The target is the MazG nucleotide pyrophosphohydrolase from Pelosinus.

Target sequence: MNSKAELVELIQQLPEEKVAIAITLIKELQDKTESSEKTPDPIFDLMKAVIYAMNNSLYDLSIEAGRKEEKVLANRLESYRKRVSEAWEVYKK

Starting binder, the first template: DEEEEEEEEDEEEERERRRRNRFVLLLFVLLLAGIALGGDDELIERLIKIAAKNKPYMDDAMRELFDIAVEAYKTRIEFRKKNSD

Modelled complex:
């Protein structure tokens, strides 16, 4: 079974709210395959949004880990936030 | 004639590259959304496995983002285990 078939099966098992997100992404990606590369890529905007959401999630978890006195985990999560920001800046160039 | 064949081969290779890049981007967006939005652990682990099969097609920046996402997910699991009864 190839990666496309595995992805389709996974999407079929998702809750409806996440299915709507996946359907929107797939439709936008499909529409772009017939366009020139000069057309703005809405999936790039979506990546930007999920990177921001991931950083917020990492921040919240780092704070929670600090309150639970899990200092090693809290520091690790903080370093992930820095690495995410750095890698995203490289990717979008 | 040879120039025409060479140009057709280059265009087809570019189309295949775009298809792979598009697929990798979709996997990556779904993975990040699952992790960021508090998705089901089974869903996230399945997405990680599928994306890992496509790691050779990621550029260095995307590979780094994928590695961070995997490490962040594992750290979240570790935190839950240490702080659950």
């Amino acid at each position: 079974m190839n990666s496309k078939a595995e992805l389709v099966e996974l999407i079929q098992q998702l809750p409806e709210e996440k299915v709507a997100i996946a359907i929107t992404l797939i439709k936008e990606l499909q529409d772009k395959t017939e366009s020139s590369e000069k057309t703005p890529d809405p999936i790039f905007d979506l990546m930007k949004a999920v990177i921001y959401a991931m950083n917020n999630s990492l921040y919240d978890l780092s704070i929670e880990a600090g309150r639970k006195e899990e200092k090693v985990l809290a520091n690790r999560l903080e370093s992930y936030r820095k690495r995410v920001s750095e890698a995203w800046e490289v990717y979008k160039k | 004639d040879e120039e025409e064949e060479e140009e057709e081969e280059d265009e087809e290779e570019e189309r295949e590259r775009r298809r792979r890049n598009r697929f990798v981007l979709l996997l990556f967006v779904l993975l990040l959304a699952g992790i960021a939005l508090g998705g089901d652990d089974e869903l996230i682990e399945r997405l990680i496995k599928i994306a890992a099969k496509n790691k050779p097609y990621m550029d260095d920046a995307m590979r780094e983002l994928f590695d961070i996402a995997v490490e962040a997910y594992k750290t979240r699991i570790e935190f839950r285990k240490k702080n659950s009864d």

The structures described here, and every gain, loss or tie in binding, are computational estimates, not laboratory measurements.

I'm deciding whether to order the variant with R22N, L26D, L43V and N54L. Does it bind the target better or worse than the template? Far worse, by prediction, so the template stays as it is. In the template, the binder's L26 packs against the target's L7, and its L43 sits on L10 and L14. R22 and N54 make only slight contact, with the target's L29 and S3. The variant gives no reliable bound structure, so its new contacts can't be read. One plausible contributor is L26D, which puts a negative charge where an oily side chain met a leucine, but four substitutions arrive together and none can be singled out.

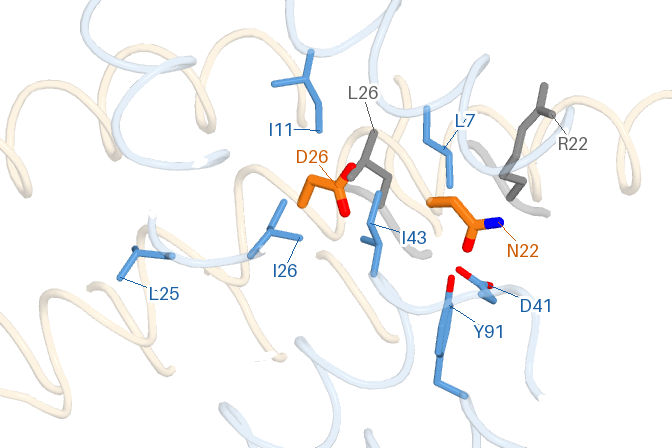
L26D and R22N in close-up, with the old side chains in gray, the new ones in orange and target residues including L7, L25 and I43 in blue. Only one of the repeated predictions is pictured each time, with dashes for its possible hydrogen bonds; some don't hold up in repeat predictions, and the text doesn't count them.

Weaker or stronger: the binder with R20M and G39R? Stronger, the model predicts, and both substitutions join the template. Position 20, on the first helix, has no steady contact with the target before or after. Position 39 is in the loop after that helix, where G39 only brushes the target's K18. R39 lies against the target's L25 and forms a salt bridge with E28. The likely reason is charge: glycine has no side chain to offer, while arginine can pair with a nearby glutamate.

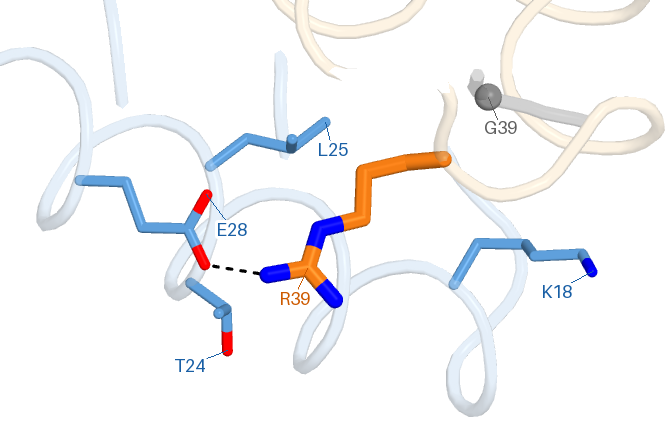
G39R in close-up, with the target's K18, T24, L25 and E28.

Tell me whether G34A plus T75D affects how the binder binds the target. It seems to: predicted binding improves, and the template now carries A34 and D75. A34, near the end of the first helix, touches the target's L25 as lightly as G34 did. On the third helix, T75 packs on the target's L77 and Y80 and has an H-bond to Y80. D75 keeps that H-bond, packs on L73 and Y80, and gains a salt bridge with the target's R76. The binder's E78 gives up its own salt bridge to that same arginine, so the charge pairing is moved rather than added, and the contacts only partly explain the gain.

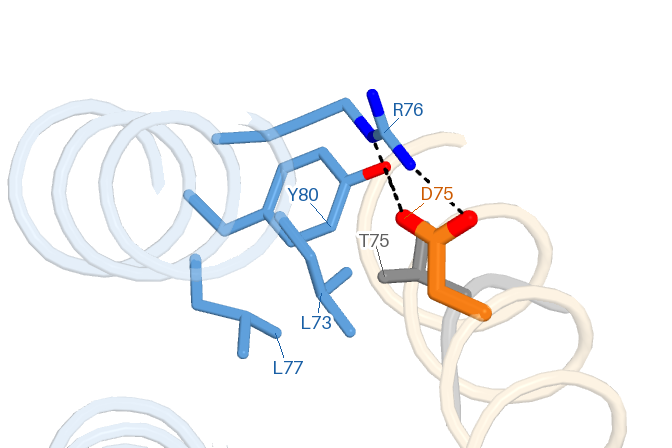
T75D in close-up, with the target's L73, R76, L77 and Y80.

State how the L27K and R76L substitutions alter the interaction between the binder and the target. The interaction is greatly diminished, according to the prediction, and neither is kept. L27 packs on the target's L10 from the first helix; K27 still does, and adds a salt bridge with E6. The binder's R76, on the third helix, packs on the target's L61, and L76 does the same. Contacts this well preserved don't account for so large a drop. A few neighbors shift, with the binder's F23 leaving the target's E9 and L37 leaving E28, but that is thin evidence.

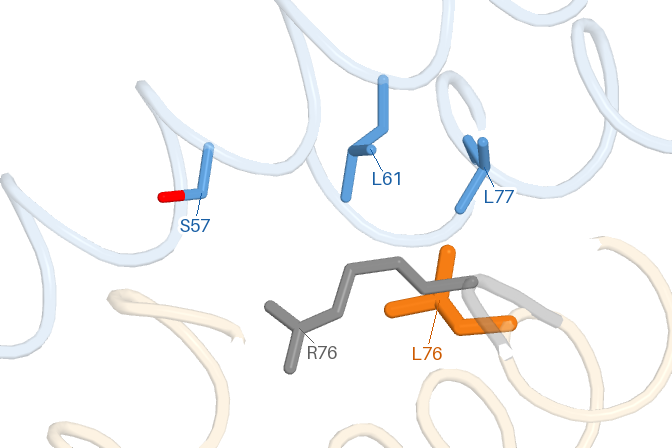
R76L in close-up, with the target's S57, L61 and L77.

Assume F23Q and M62V were introduced. Is binding to the target predicted to drop? No, it's predicted to stay about level, and the template is unchanged. F23, on the first helix, packs on the target's E9 and L10, while Q23 rests on E6 instead. On the third helix, M62 and V62 both pack on the target's Y91. Position 23 may tolerate a polar side chain because its surroundings on the target are themselves partly polar.

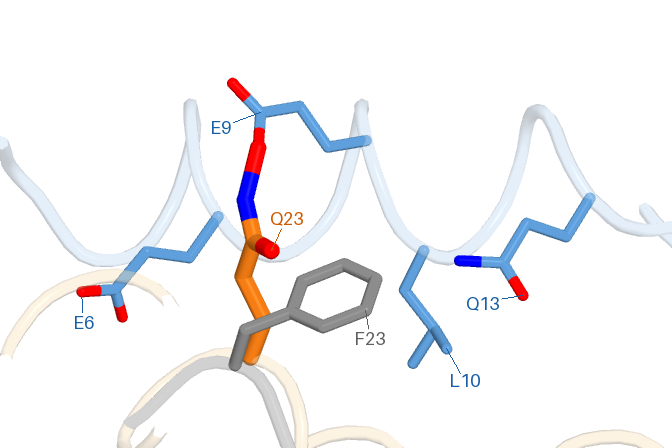
F23Q in close-up, with the target's E6, E9, L10 and Q13.

I'm considering L26Q together with L65I. Does this variant bind better or worse than the template? Neither; the model puts it at about the same, and the template stands. L26 packs on the target's E6, L7 and I43, whereas Q26 makes only light contact with S3, L7 and I43. L65, in the middle of the third helix, packs on I51, V84 and A87. I65 keeps I51 and A87 and swaps V84 for W88. That second exchange is one oily side chain for another of equal size, which probably explains why the site stays filled.

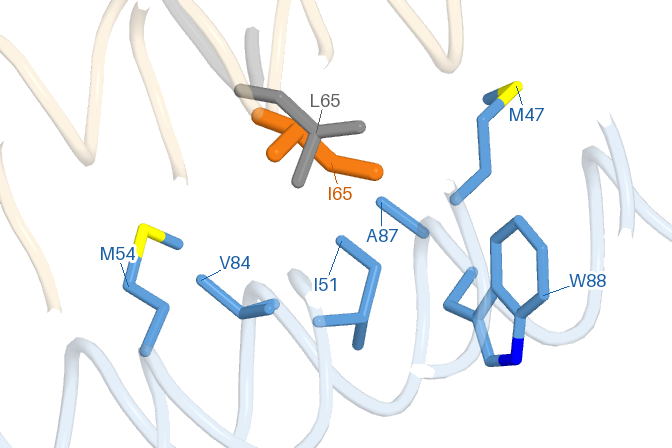
L65I in close-up, with the target's M47, I51, M54, V84, A87 and W88.

Weaker or stronger: the binder with R22H and L27A? Weaker, by prediction, so the template keeps R22 and L27. R22 packs on the target's E6 and I43 and forms salt bridges with E6 and D41; H22 holds no steady contact. L27 packs on the target's L10, and A27 doesn't reach it. The loss fits the chemistry of both sites, since one gives up paired charges and the other gives up oily bulk, but the shares can't be separated.

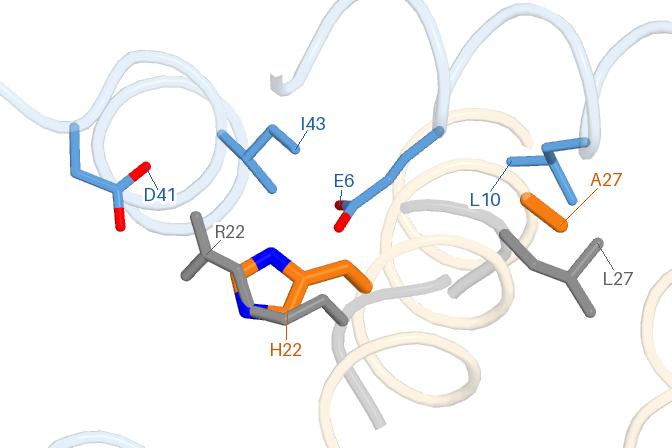
R22H and L27A in close-up, with the target's E6, L10, D41 and I43.

Tell me whether R19K plus L47V affects how the binder binds the target. It seems to: predicted binding weakens, and the template is kept. R19 only grazes the target's E9, and K19 has no steady contact. L47, on the second helix, touches the target's L14 lightly, as does V47. These are small changes at the rim, and the contacts don't clearly explain the result. Elsewhere, the binder's F23 comes off E9 and A36 comes off M54.

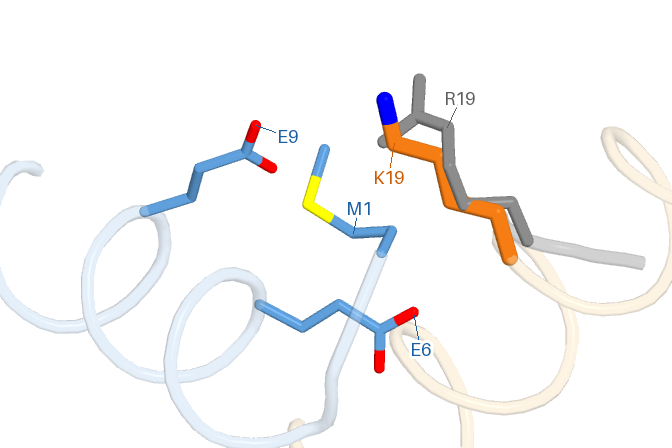
R19K in close-up, with the target's M1, E6 and E9.

State how F23K and D85Q alter the interaction between the binder and the target. They leave it about unaltered, the model suggests, and the template doesn't change. F23 packs on the target's E9 and L10; K23 keeps L10. D85, at the tail of the chain, has no steady contact with the target, and neither does Q85. Lysine's long carbon chain can still lie on a leucine, which may be why position 23 accepts it.

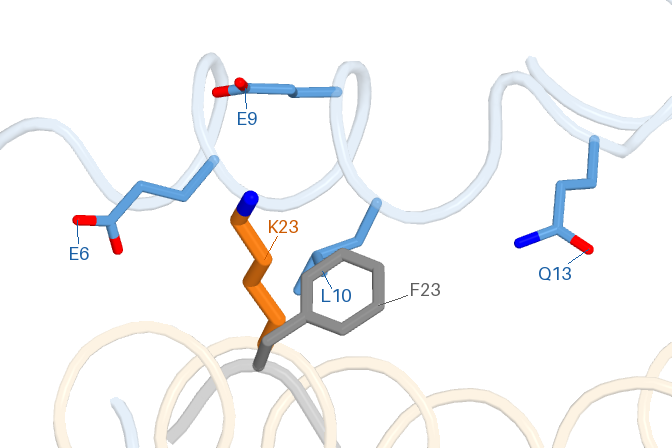
F23K in close-up, with the target's E6, E9, L10 and Q13.

Assume I68T and F79G were introduced. Is binding to the target predicted to drop? Yes, predicted to drop a long way, and the template is retained. Both positions are on the third helix. I68 packs on the target's Y80, R83 and V84, while F79 covers a broad patch of L61, E64, A65, K68, E70 and L73. The variant yields no trustworthy bound structure. The likely reason is lost bulk: threonine is smaller and more polar than isoleucine, and glycine has no side chain to replace the ring.

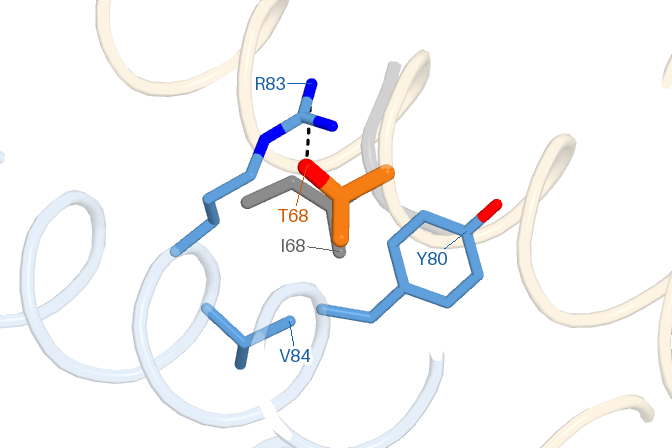
I68T in close-up, with the target's Y80, R83 and V84.

I'm deciding whether to order the variant with I50R and D59R. Does it bind better or worse than the template? Far worse, the prediction says, and the template stays. I50, on the second helix, lightly touches the target's Q13 and L14. D59, in the loop before the third helix, lightly touches Y91. Again no dependable bound structure emerges. Such modest starting contacts don't explain a loss this large, though two added positive charges, one replacing an oily side chain, could plausibly disturb the binder itself.

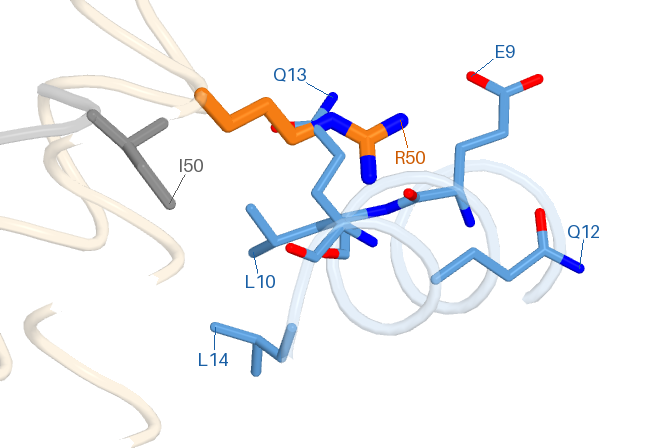
I50R in close-up, with the variant laid onto the earlier design's pose and the target's E9, L10, Q12, Q13 and L14.

Weaker or stronger: the binder with E42D, R46E, L47A and F79N? Much weaker, in the model's estimate, so none is carried forward. On the second helix, E42 has a salt bridge with the target's K18, R46 packs on P15, and L47 brushes L14; D42, E46 and A47 keep no steady contact. On the third helix, F79's broad cover shrinks to N79's packing on L73 and an H-bond to E70. The binder also shifts on the target. The wide loss of contact fits the result, but can't be assigned to one substitution.

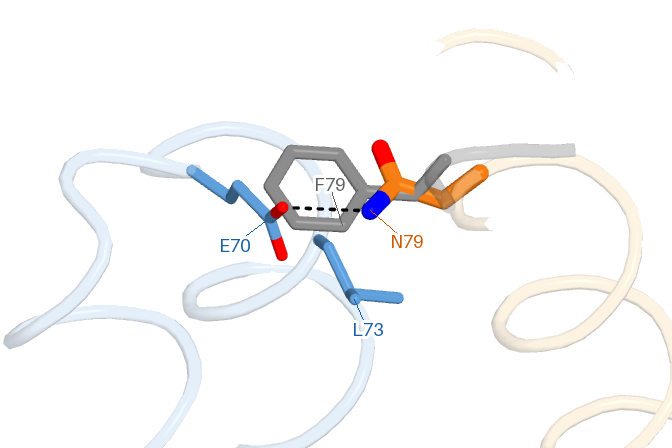
F79N in close-up, with the old binder laid onto the new pose and the target's E70 and L73.

Tell me whether R22Q plus N83S affects how the binder binds the target. It seems to: binding is predicted to weaken, and the template holds. R22 again starts with salt bridges to the target's E6 and D41 and packing on I43, and Q22 has no steady contact. Near the end of the third helix, N83 packs on K68, while S83 doesn't. Glutamine is polar but uncharged, so it can't replace arginine's salt bridges, a likely part of the loss.

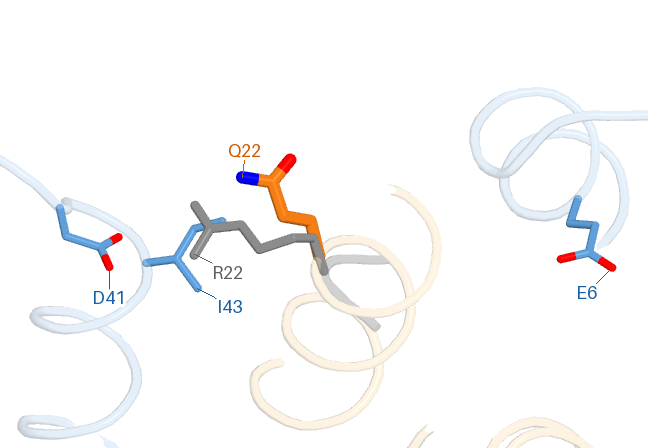
R22Q in close-up, with the target's E6, D41 and I43.

State how L43V and K82N alter the interaction between the binder and the target. The interaction is diminished, by prediction, and the template remains. L43, at the start of the second helix, packs on the target's L14, K18 and I21; V43 keeps only L14. K82, on the third helix, has a salt bridge with the target's E70, and N82 barely touches it. A shorter side chain and a lost charge are both reasonable causes, and the two can't be told apart here.

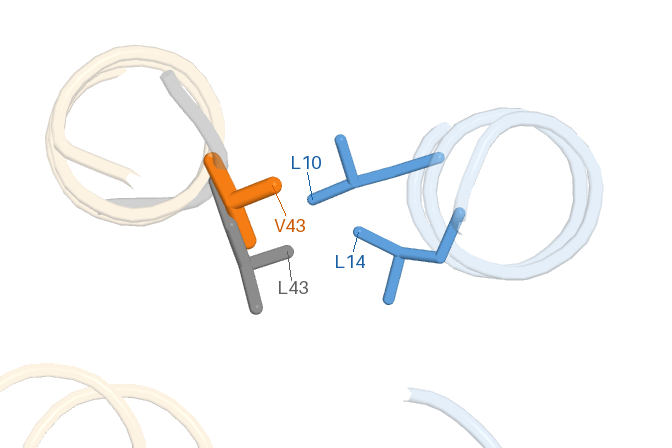
L43V in close-up, with the old binder laid onto the new pose and the target's L10 and L14.

Assume D1S, L25A, L43F and K82R were introduced. Is binding to the target predicted to drop? No, it's predicted to rise, and all four enter the template. Position 1 has no steady contact either way. L25 packs on the target's I43, M47 and Y91, while A25 touches them only lightly. F43 packs on L10 and L14 in place of L43's L14, K18 and I21. R82 keeps the salt bridge with E70. The binder shifts, and its F28 gains packing on the target's V50. The large aromatic ring at 43 may suit the leucines there, though this variant doesn't isolate its effect.

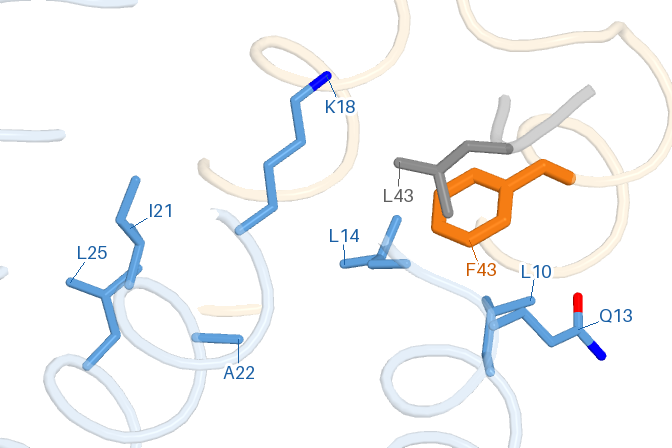
L43F in close-up, with the target's L10, Q13, L14, K18, I21, A22 and L25.

I'm weighing K53R with A61I. Does this variant bind better or worse than the template? Far worse, the model predicts, and it isn't adopted. K53 and R53 both form a salt bridge with the target's E6 from the second helix. A61, at the start of the third, packs on V90 and Y91; I61 packs on those and A87. Contacts at the changed positions are kept or extended, so they don't explain the drop. Crowding by the bulkier isoleucine is possible, and nearby the binder's E64 loses its packing on A87.

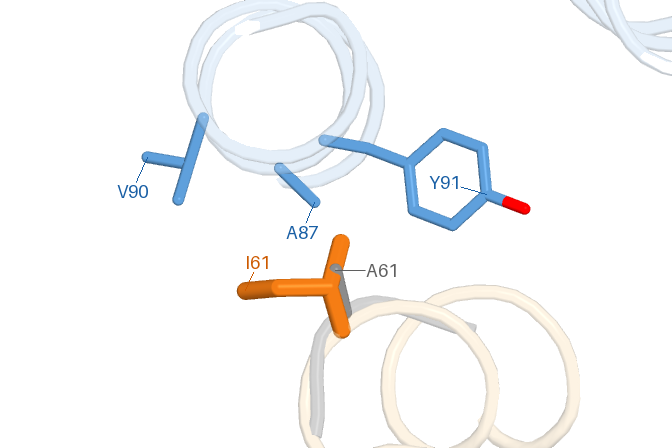
A61I in close-up, with the target's A87, V90 and Y91.

Weaker or stronger: the binder with F43M, R46S, N54D and D75L? Far weaker, by prediction, so the template is untouched. F43 packs on the target's L10 and L14, but M43 moves to I21. R46 packs on L10 with an H-bond to Q13; S46 has an H-bond to K18 instead. N54 loses its H-bond to S3 on becoming D54. L75 packs on L73, R76, L77 and Y80, but D75's salt bridge with R76 and H-bond to Y80 are gone. The binder shifts too. Lost polar pairing probably contributes, in a share that can't be measured.

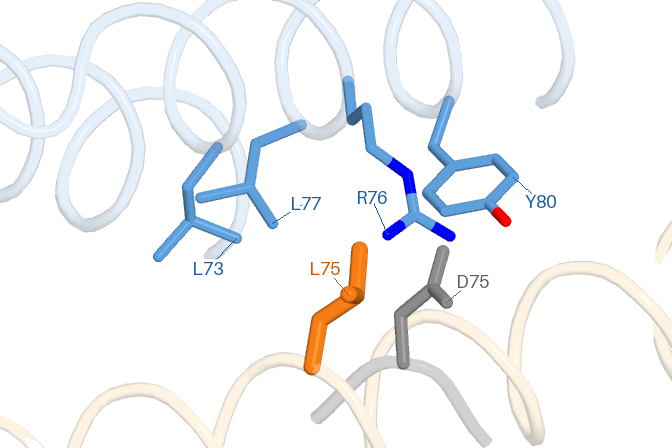
D75L in close-up, with the target's L73, R76, L77 and Y80.

The best design is therefore the template that gained S1, A25, F43 and R82, on top of M20, R39, A34 and D75. It is predicted to bind far more strongly than the starting binder.

Final binder: SEEEEEEEEDEEEERERRRMNRFVALLFVLLLAAIALGRDDEFIERLIKIAAKNKPYMDDAMRELFDIAVEAYKDRIEFRKRNSD

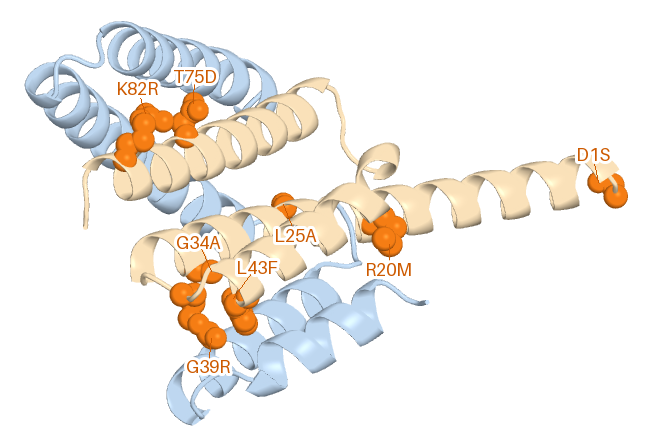
The whole final complex, with the target in pale blue, the binder in pale orange and the side chains that differ from the start as orange spheres.

What does this target want from a binder? The predictions favor three helices that bury oily side chains and place charges at the edges. On the first helix, L27, F28, V29 and L32 pack on the target's oily residues, and R22 pairs with D41. Every replacement tried at 22 (N, H, Q) came in a weaker variant, so keeping arginine is the safer choice. Position 23 is forgiving: Q and K both came out about level.

On the second helix, position 43 seems to want a large oily side chain against L10 and L14. F came with a gain, while V and M came with losses. R46, K53 and N54 supply polar contacts to Q13, E6 and S3, and changes at 46 and 54 appeared only in much weaker variants.

On the third helix, I68 and F79 fill a broad patch, and it looks wise to avoid small or polar replacements there. A61 is best left small, though that rests on one paired test. Position 65 accepts L or I. An acid at 75 suits the target's R76, and a positive charge at 82 suits E70.

Every variant changed at least two positions, so these lessons are leanings, not proofs.